An isoleucine near the end of a helix lies at the heart of this site on an HTH arsR-type domain-containing protein, and the binding loops of a nanobody gather around it.

Target sequence: MVQFVHPARQDITLAGVLAALADPARLMIVKSLIGQKDCMSCTAAAPCPDMAKSTLSNHFRVLREAGLIHTTKQGVEHRNAVRVADINARFPGLLKTILKHADE

Starting nanobody: QVQLVESGGGMVQPGGSLRLSCAASGFNSDIYYESWVRRAPGKGPEWVSTIIPLLGWTYYADSVKGRFTISRDNAKNTLYLQMNSLKPEDTALYYCARKPYDTGRIGEFDHWGQGTQVTVSS

Folding the sequences together gives this model.
């Protein structure tokens, strides 16, 4: 049985994070996952939706392997969440600084 | 240890304004969504507004859009809700709450304040 493989916090590297975020599409995916409205509601029963899975699957793999996202299977759906706590623990302030400038 | 304490509630006439505050301690804003949620008498919780401190983005329920403004003061570690043009329908117990970015779990805020009452009556 194949499961998604995610690097442990201590195995996340700066070079891996920077390489994964150098692509504008992956940068926008990260912002979109954080900014998903449905993830914010205390009353929502629905999972945080994946963006277009078939067109984005390679980008999600790159982000996952770099340690930027965690993917879980919830029934027939996949859920993706940005591993903000892990990235902040490894590289304090890095993700916030990158995302601050992503729209400029 | 995390504590969230709301204040600024009260009685106000329709059309009036209030500013709610939520003071936090033991709090790292970089890893949480920060939200206002309200509970009207006899109803379940209703999401009002969220700020994403990591991005600086704000979101509002349709029922409050254009009337309420969420903000935060990072130096004071304090979340605010400016409520203008208040209506009787806004009467509720208002809570601040937060939810980690990292969770894929459905709908769970992990910390709540005790709430502050807002009453809008003529």

That isoleucine is the target's Ile34, with numbering sequential along each chain. At the start, the nanobody's CDR2 covers it, CDR1 reaches the target's Val84, Ala85 and Lys96, and CDR3 and the framework meet the target's Cys39 to Cys42. Every structure and every effect on binding here is computed by a model, and none is measured. Each design adds nanobody mutations to the best design so far and is compared with it.

## Design 1

Thr50 in CDR2 rests on target Met40. In CDR3, Asp102 grazes the target near Val82, and Phe109 covers target Met40, Ser41 and Cys42. What do T50V, D102R and F109K do together?

Prediction: They are expected to reduce affinity sharply and are dropped. No reliable pose emerges. Reversing one charge and putting another on a largely nonpolar patch could each be costly.

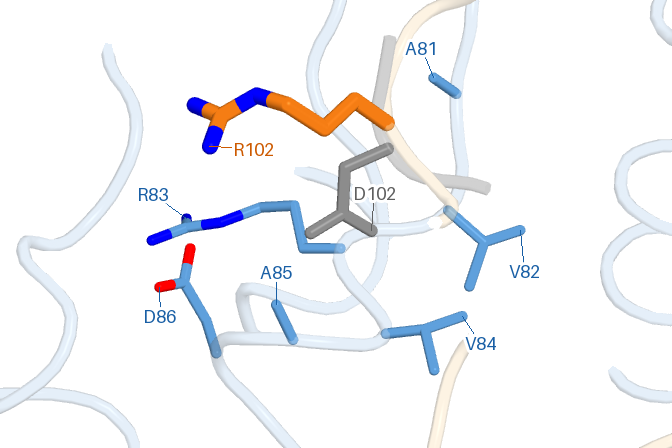
D102R overlaid on the earlier pose near target Ala81 to Asp86, with the old side chain gray, the new one orange and target residues blue. Here and below, any dashes link polar atoms that lie close in one sampled model; the text goes by what most predictions agree on, which may be fewer bonds.

## Design 2

Tyr59 in CDR2 hydrogen-bonds to the backbone of target Gly35 and touches Met40. In CDR3, Arg105 brushes target Arg79, while Phe109 covers target Met40 to Cys42. How do Y59L, R105Q and F109W fare?

Prediction: Expected affinity is about the same, so the starting design stays. Leu59 only skims target Met40, Gln105 and Trp109 make no lasting contact, and the nanobody's Trp47 leaves target Lys37. The contacts do not explain why these losses cost so little.

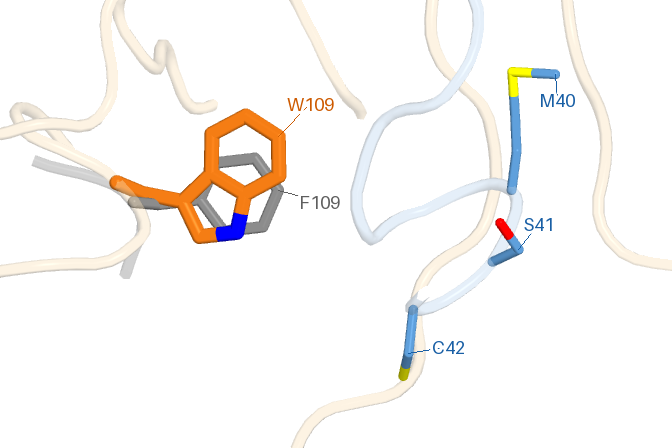
F109W beside target Met40, Ser41 and Cys42.

## Design 3

Ser35 in CDR1 just reaches target Met40. What follows from S35N, a somewhat larger polar side chain?

Prediction: S35N is predicted to stabilize the complex and is carried forward. Asn35 has no persistent target contact, and the nanobody's Trp47 parts from target Lys37. The benefit may be indirect, perhaps through support of the neighboring loops.

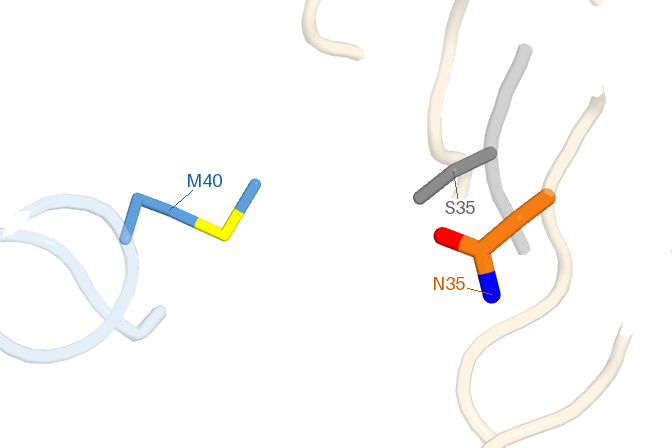
S35N near target Met40.

## Design 4

Asp30 in CDR1 forms a salt bridge with target Lys96. Leu54 in CDR2 sits among the target's Ile34, Val84, Lys96 and Leu99. What if both become aromatic, through D30W and L54Y?

Prediction: The pair is predicted to destabilize the complex severely and is set aside. The model finds no convincing pose. Tryptophan cannot form the salt bridge, and tyrosine may be too large or polar for the pocket, so either could be responsible.

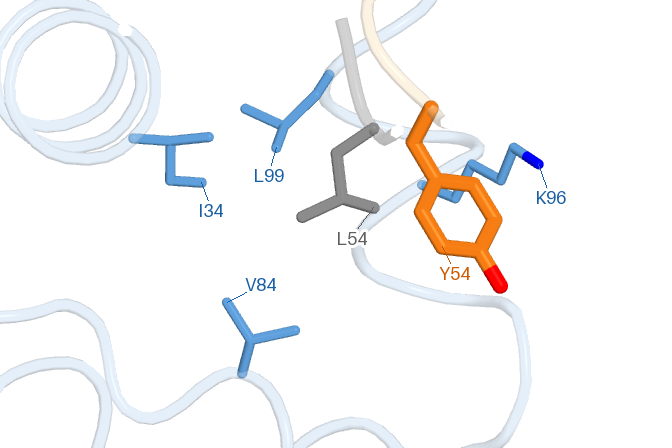
L54Y overlaid on the earlier pose among target Ile34, Val84, Lys96 and Leu99.

## Design 5

Tyr33 in CDR1 hydrogen-bonds to the backbone of target Ile34, Leu54 fills the adjacent pocket, and Asp102 lightly touches target Ala81, Val82 and Ala85. Where do Y33R, L54F and D102F lead?

Prediction: Expected affinity falls steeply, and none is kept. Without a dependable pose, a lost hydrogen bond cannot be told apart from crowding by the new rings.

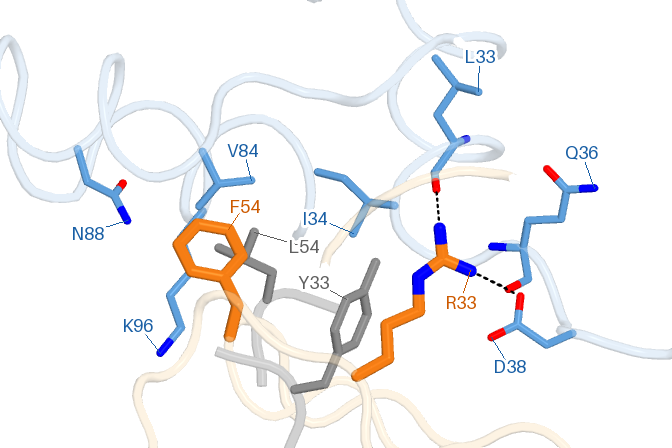
L54F and Y33R with target Leu33, Ile34, Val84 and Lys96.

## Design 6

Y33S shortens the side chain that reaches the backbone of target Ile34. G104E adds an acid to CDR3 at a glycine with no regular target contact. What is their joint effect?

Prediction: They are predicted to destabilize the complex greatly and are discarded. The pose is uncertain. Serine is probably too short for the tyrosine's bond, though losing a flexible glycine could also matter.

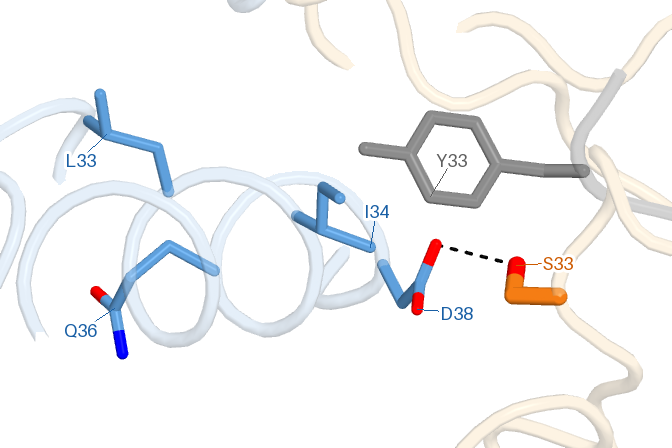
Y33S near target Leu33, Ile34, Gln36 and Asp38.

## Design 7

Ile52 in CDR2 lies against target Ile34 and Gly35, and Ile106 in CDR3 against target Cys42. I52A and I106L keep both nonpolar. How does the complex respond?

Prediction: A large reduction in affinity is expected, so both isoleucines stay. No trustworthy pose results. Alanine may leave a gap over target Ile34, and leucine's different branching may fit CDR3 less well.

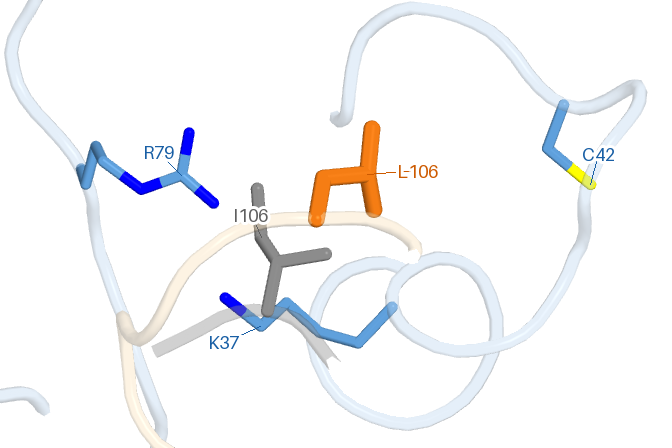
I106L with target Lys37, Cys42 and Arg79.

## Design 8

Asp30 pairs with target Lys96, while Trp57 in CDR2 leans on target Lys31 and Gly35. What happens with D30Q and W57H?

Prediction: This design is expected to reduce affinity and is not kept. Gln30 merely grazes target Val84 and Lys96, and His57 scarcely reaches target Lys31. Losing the salt bridge is a plausible cause, although the two mutations are not separated.

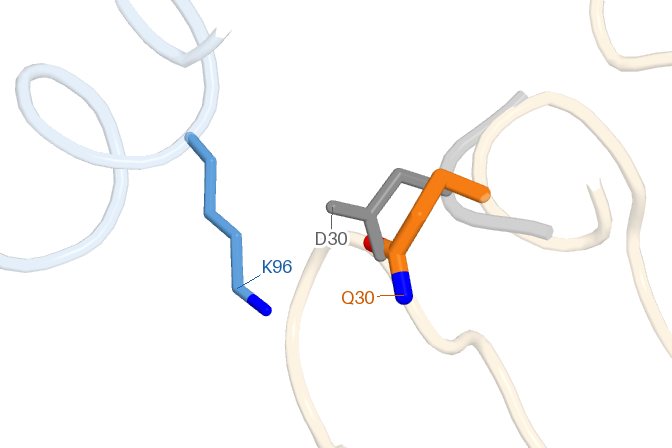
D30Q beside target Lys96.

## Design 9

Ile31 in CDR1 contacts target Val84, Ala85 and Asn88, and Tyr101 in CDR3 spans target Ile34 and Val84. What comes of I31E with Y101A?

Prediction: The combination is predicted to destabilize the complex and is dropped. Glu31 retains only target Ala85, and Ala101 only target Val84. The nanobody shifts, gaining some packing through Trp47, Leu55 and Trp57 but losing its Asp30 salt bridge and Tyr33 hydrogen bond. That exchange appears unfavorable.

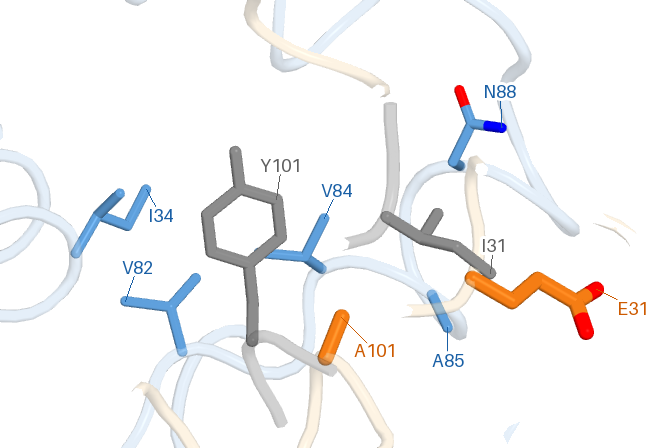
Y101A and I31E near target Ile34, Val84, Ala85 and Asn88.

## Design 10

Ile31 and Tyr101 both touch target Val84, and Tyr33 holds the backbone of target Ile34. What should we expect of I31F, Y33S and Y101M?

Prediction: Affinity is expected to drop sharply, leaving the best design so far in place. There is no reliable pose to inspect. Y33S also appears in design 6, which makes it a suspect without isolating it.

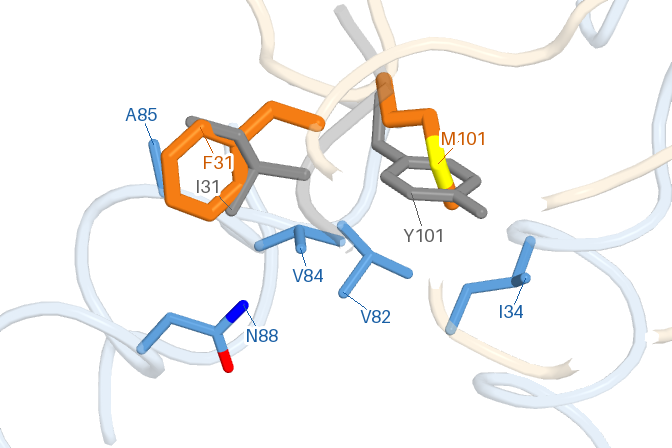
I31F and Y101M near target Ile34, Val84, Ala85 and Asn88.

## Design 11

Asp30 meets target Lys96, Leu54 occupies the pocket beside target Ile34, and Ile106 touches target Cys42. How do the rings introduced by D30Y, L54Y and I106F fare?

Prediction: They are predicted to destabilize the complex heavily and are left behind. No clear pose forms. As in design 4, the missing acid and a crowded pocket are possible reasons.

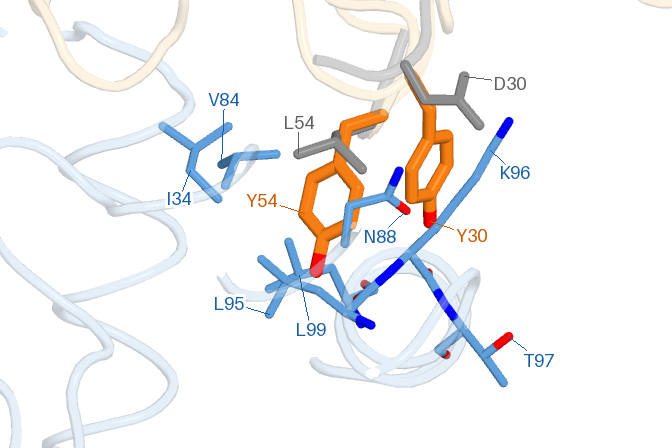
L54Y and D30Y overlaid on the earlier pose near target Ile34, Val84, Lys96 and Leu99.

## Design 12

Y33A removes the ring and the hydroxyl that bonds to the backbone of target Ile34. What does this mutation do alone?

Prediction: It is expected to reduce affinity greatly, so Tyr33 stays. The model can no longer place the nanobody with confidence. This suggests that the tyrosine is an anchor whose loss could account for designs 5, 6 and 10.

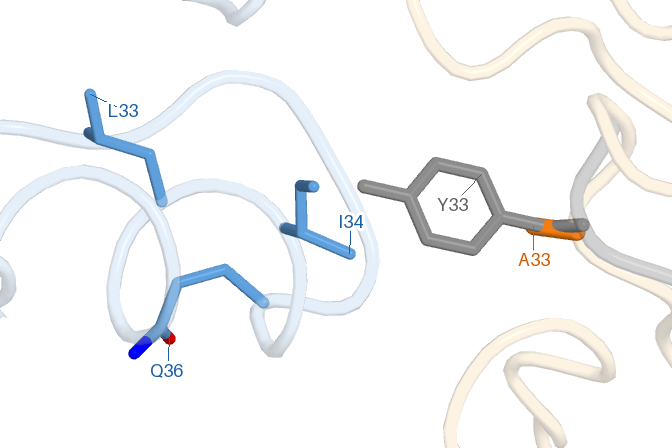
Y33A beside target Leu33, Ile34 and Gln36.

## Design 13

Asn28 in CDR1 skims target Asn88, Leu54 sits between target Ile34, Val84, Lys96 and Leu99, and Tyr59 bonds to the backbone of target Gly35. What do N28D, L54F and Y59R change?

Prediction: The three are predicted to destabilize the complex and are not adopted. Asp28 has no lasting contact, Arg59 keeps the backbone bond, and Phe54 trades target Leu99 for Leu95. The pose shifts, taking the nanobody's Ile31 off target Val84 and Asn88. Perhaps the pocket admits a ring only by displacing the nanobody.

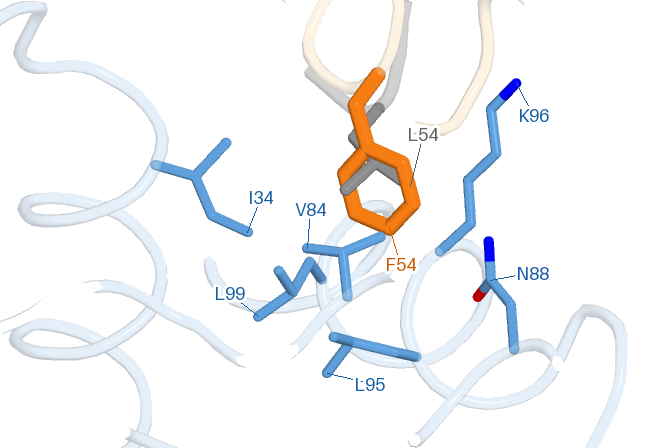
L54F among target Ile34, Val84, Leu95, Lys96 and Leu99.

## Design 14

Ile31 lies along target Val84, Ala85 and Asn88, and Trp57 covers target Lys31 and Gly35. What if both turn polar, through I31D and W57T?

Prediction: The pair is expected to enhance affinity greatly, and both are carried forward. Asp31 stays against target Ala85 and hydrogen-bonds to Asn88, while Thr57 makes no persistent contact. In the shifted pose, Asp102 reaches target His70, Ile52 leaves target Gly35, and Lys65 nears the like-charged target Lys37.

Aspartate may have the length for a bond that glutamate does not make in design 9. Removing the bulky tryptophan may also let the nanobody settle, so neither mutation takes sole credit.

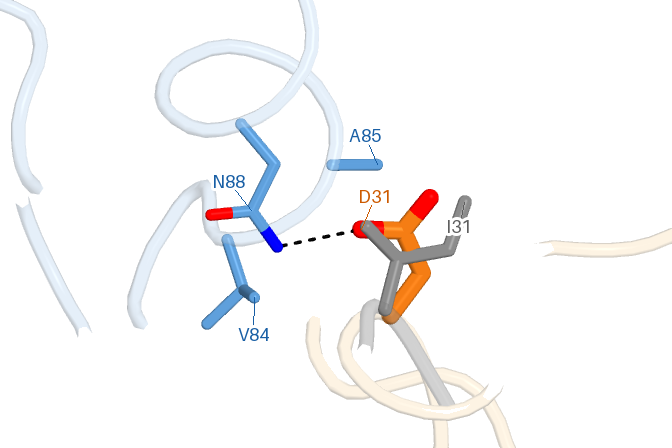
I31D beside target Val84, Ala85 and Asn88.

## Design 15

Tyr33 now touches target Ile34 and Met40 while keeping its hydrogen bond. Leu55 in CDR2 contacts target Ile34 and Leu99, and Tyr101 contacts target Ile34 and Val84. How do Y33F, L55Y and Y101M compare?

Prediction: Strong destabilization of the complex is predicted, and all three are dropped. The pose is unresolved. Phenylalanine lacks the bonding hydroxyl, hinting that a ring alone is insufficient, but the other mutations may contribute.

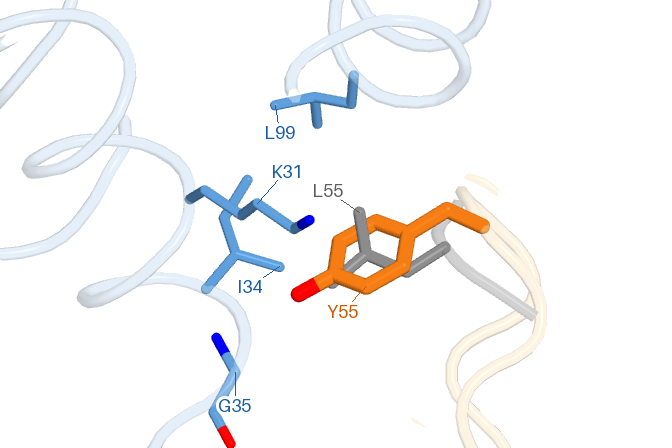
L55Y near target Lys31, Ile34, Gly35 and Leu99.

## Design 16

In CDR3, Lys99 hydrogen-bonds to the backbone of target Cys39, Tyr101 rests on target Ile34 and Val84, and Gly107 brushes target Cys42 and Ala44. What results from K99S, Y101V and G107L?

Prediction: Together they are predicted to stabilize the complex and are kept. Ser99 loses the bond, Val101 retains both of the tyrosine's partners, and Leu107 settles against target Ala44. Asp102 gains packing with target Arg83 and a bond to the Val84 backbone. Ile52 regains target Gly35, Tyr33 and Thr50 leave target Met40, and Lys65 moves away from target Lys37. A closer fit of CDR3 and less repulsion probably outweigh the losses.

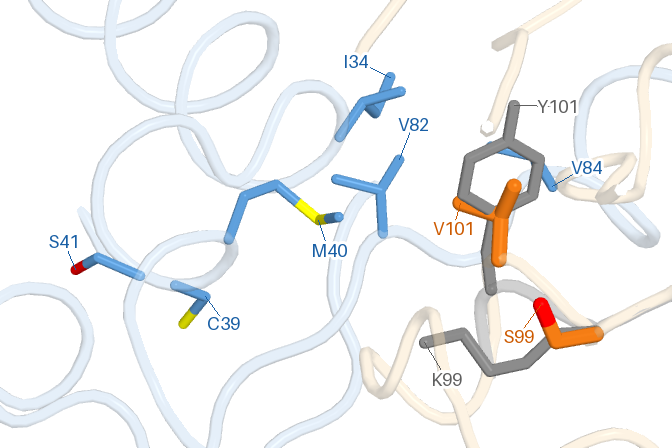
Y101V and K99S near target Ile34, Cys39, Met40 and Val84.

## Design 17

Arg105 in CDR3 lies against target Arg79, placing positive charges together. What does R105S do?

Prediction: Expected affinity is essentially unchanged, so Arg105 remains. Ser105 only grazes target Gln36. Relief from repulsion may be offset by lost packing.

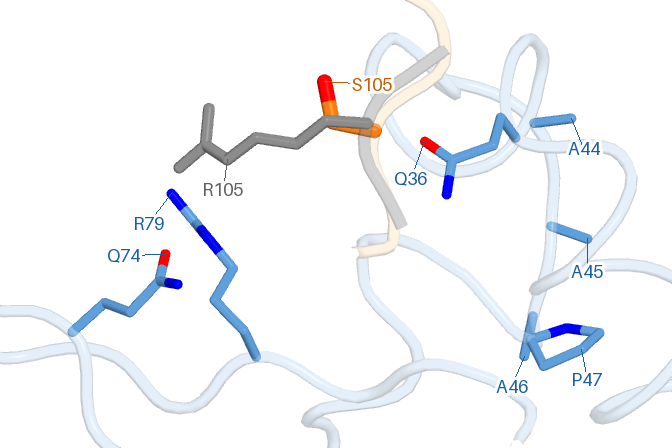
R105S near target Gln36, Ala44, Gln74 and Arg79.

## What this target wants

The best overall is design 16, which carries I31D, S35N, W57T, K99S, Y101V and G107L and is expected to enhance affinity greatly over the start.

Final nanobody: QVQLVESGGGMVQPGGSLRLSCAASGFNSDDYYENWVRRAPGKGPEWVSTIIPLLGTTYYADSVKGRFTISRDNAKNTLYLQMNSLKPEDTALYYCARSPVDTGRILEFDHWGQGTQVTVSS

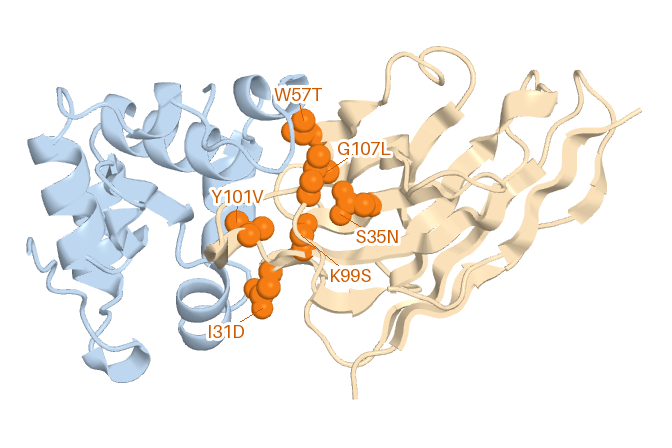
The final complex, with the target pale blue, the nanobody pale orange and side chains that differ from the start as orange spheres.

The predictions favor aliphatic side chains around target Ile34, supplied by the nanobody's Ile52, Leu54, Leu55 and Val101. Beside them, Tyr33 bonds to the target backbone and is the best-supported requirement. Tyr59 makes a similar bond but appears more replaceable.

At the rim, they favor short acids: Asp30 for target Lys96, Asp31 for target Asn88, and Asp102 for the backbone of target Val84 and Ala85. Nonpolar Ile106 and Leu107 cover target Met40 and Ala44. Nanobody position 35 prefers asparagine to serine, while 105 accepts arginine or serine.

The predictions argue most clearly against replacing the nanobody's Tyr33. With less certainty, because the mutations come in groups, they also disfavor putting rings at its positions 54 and 55, trimming Ile52, or removing the charge of Asp30.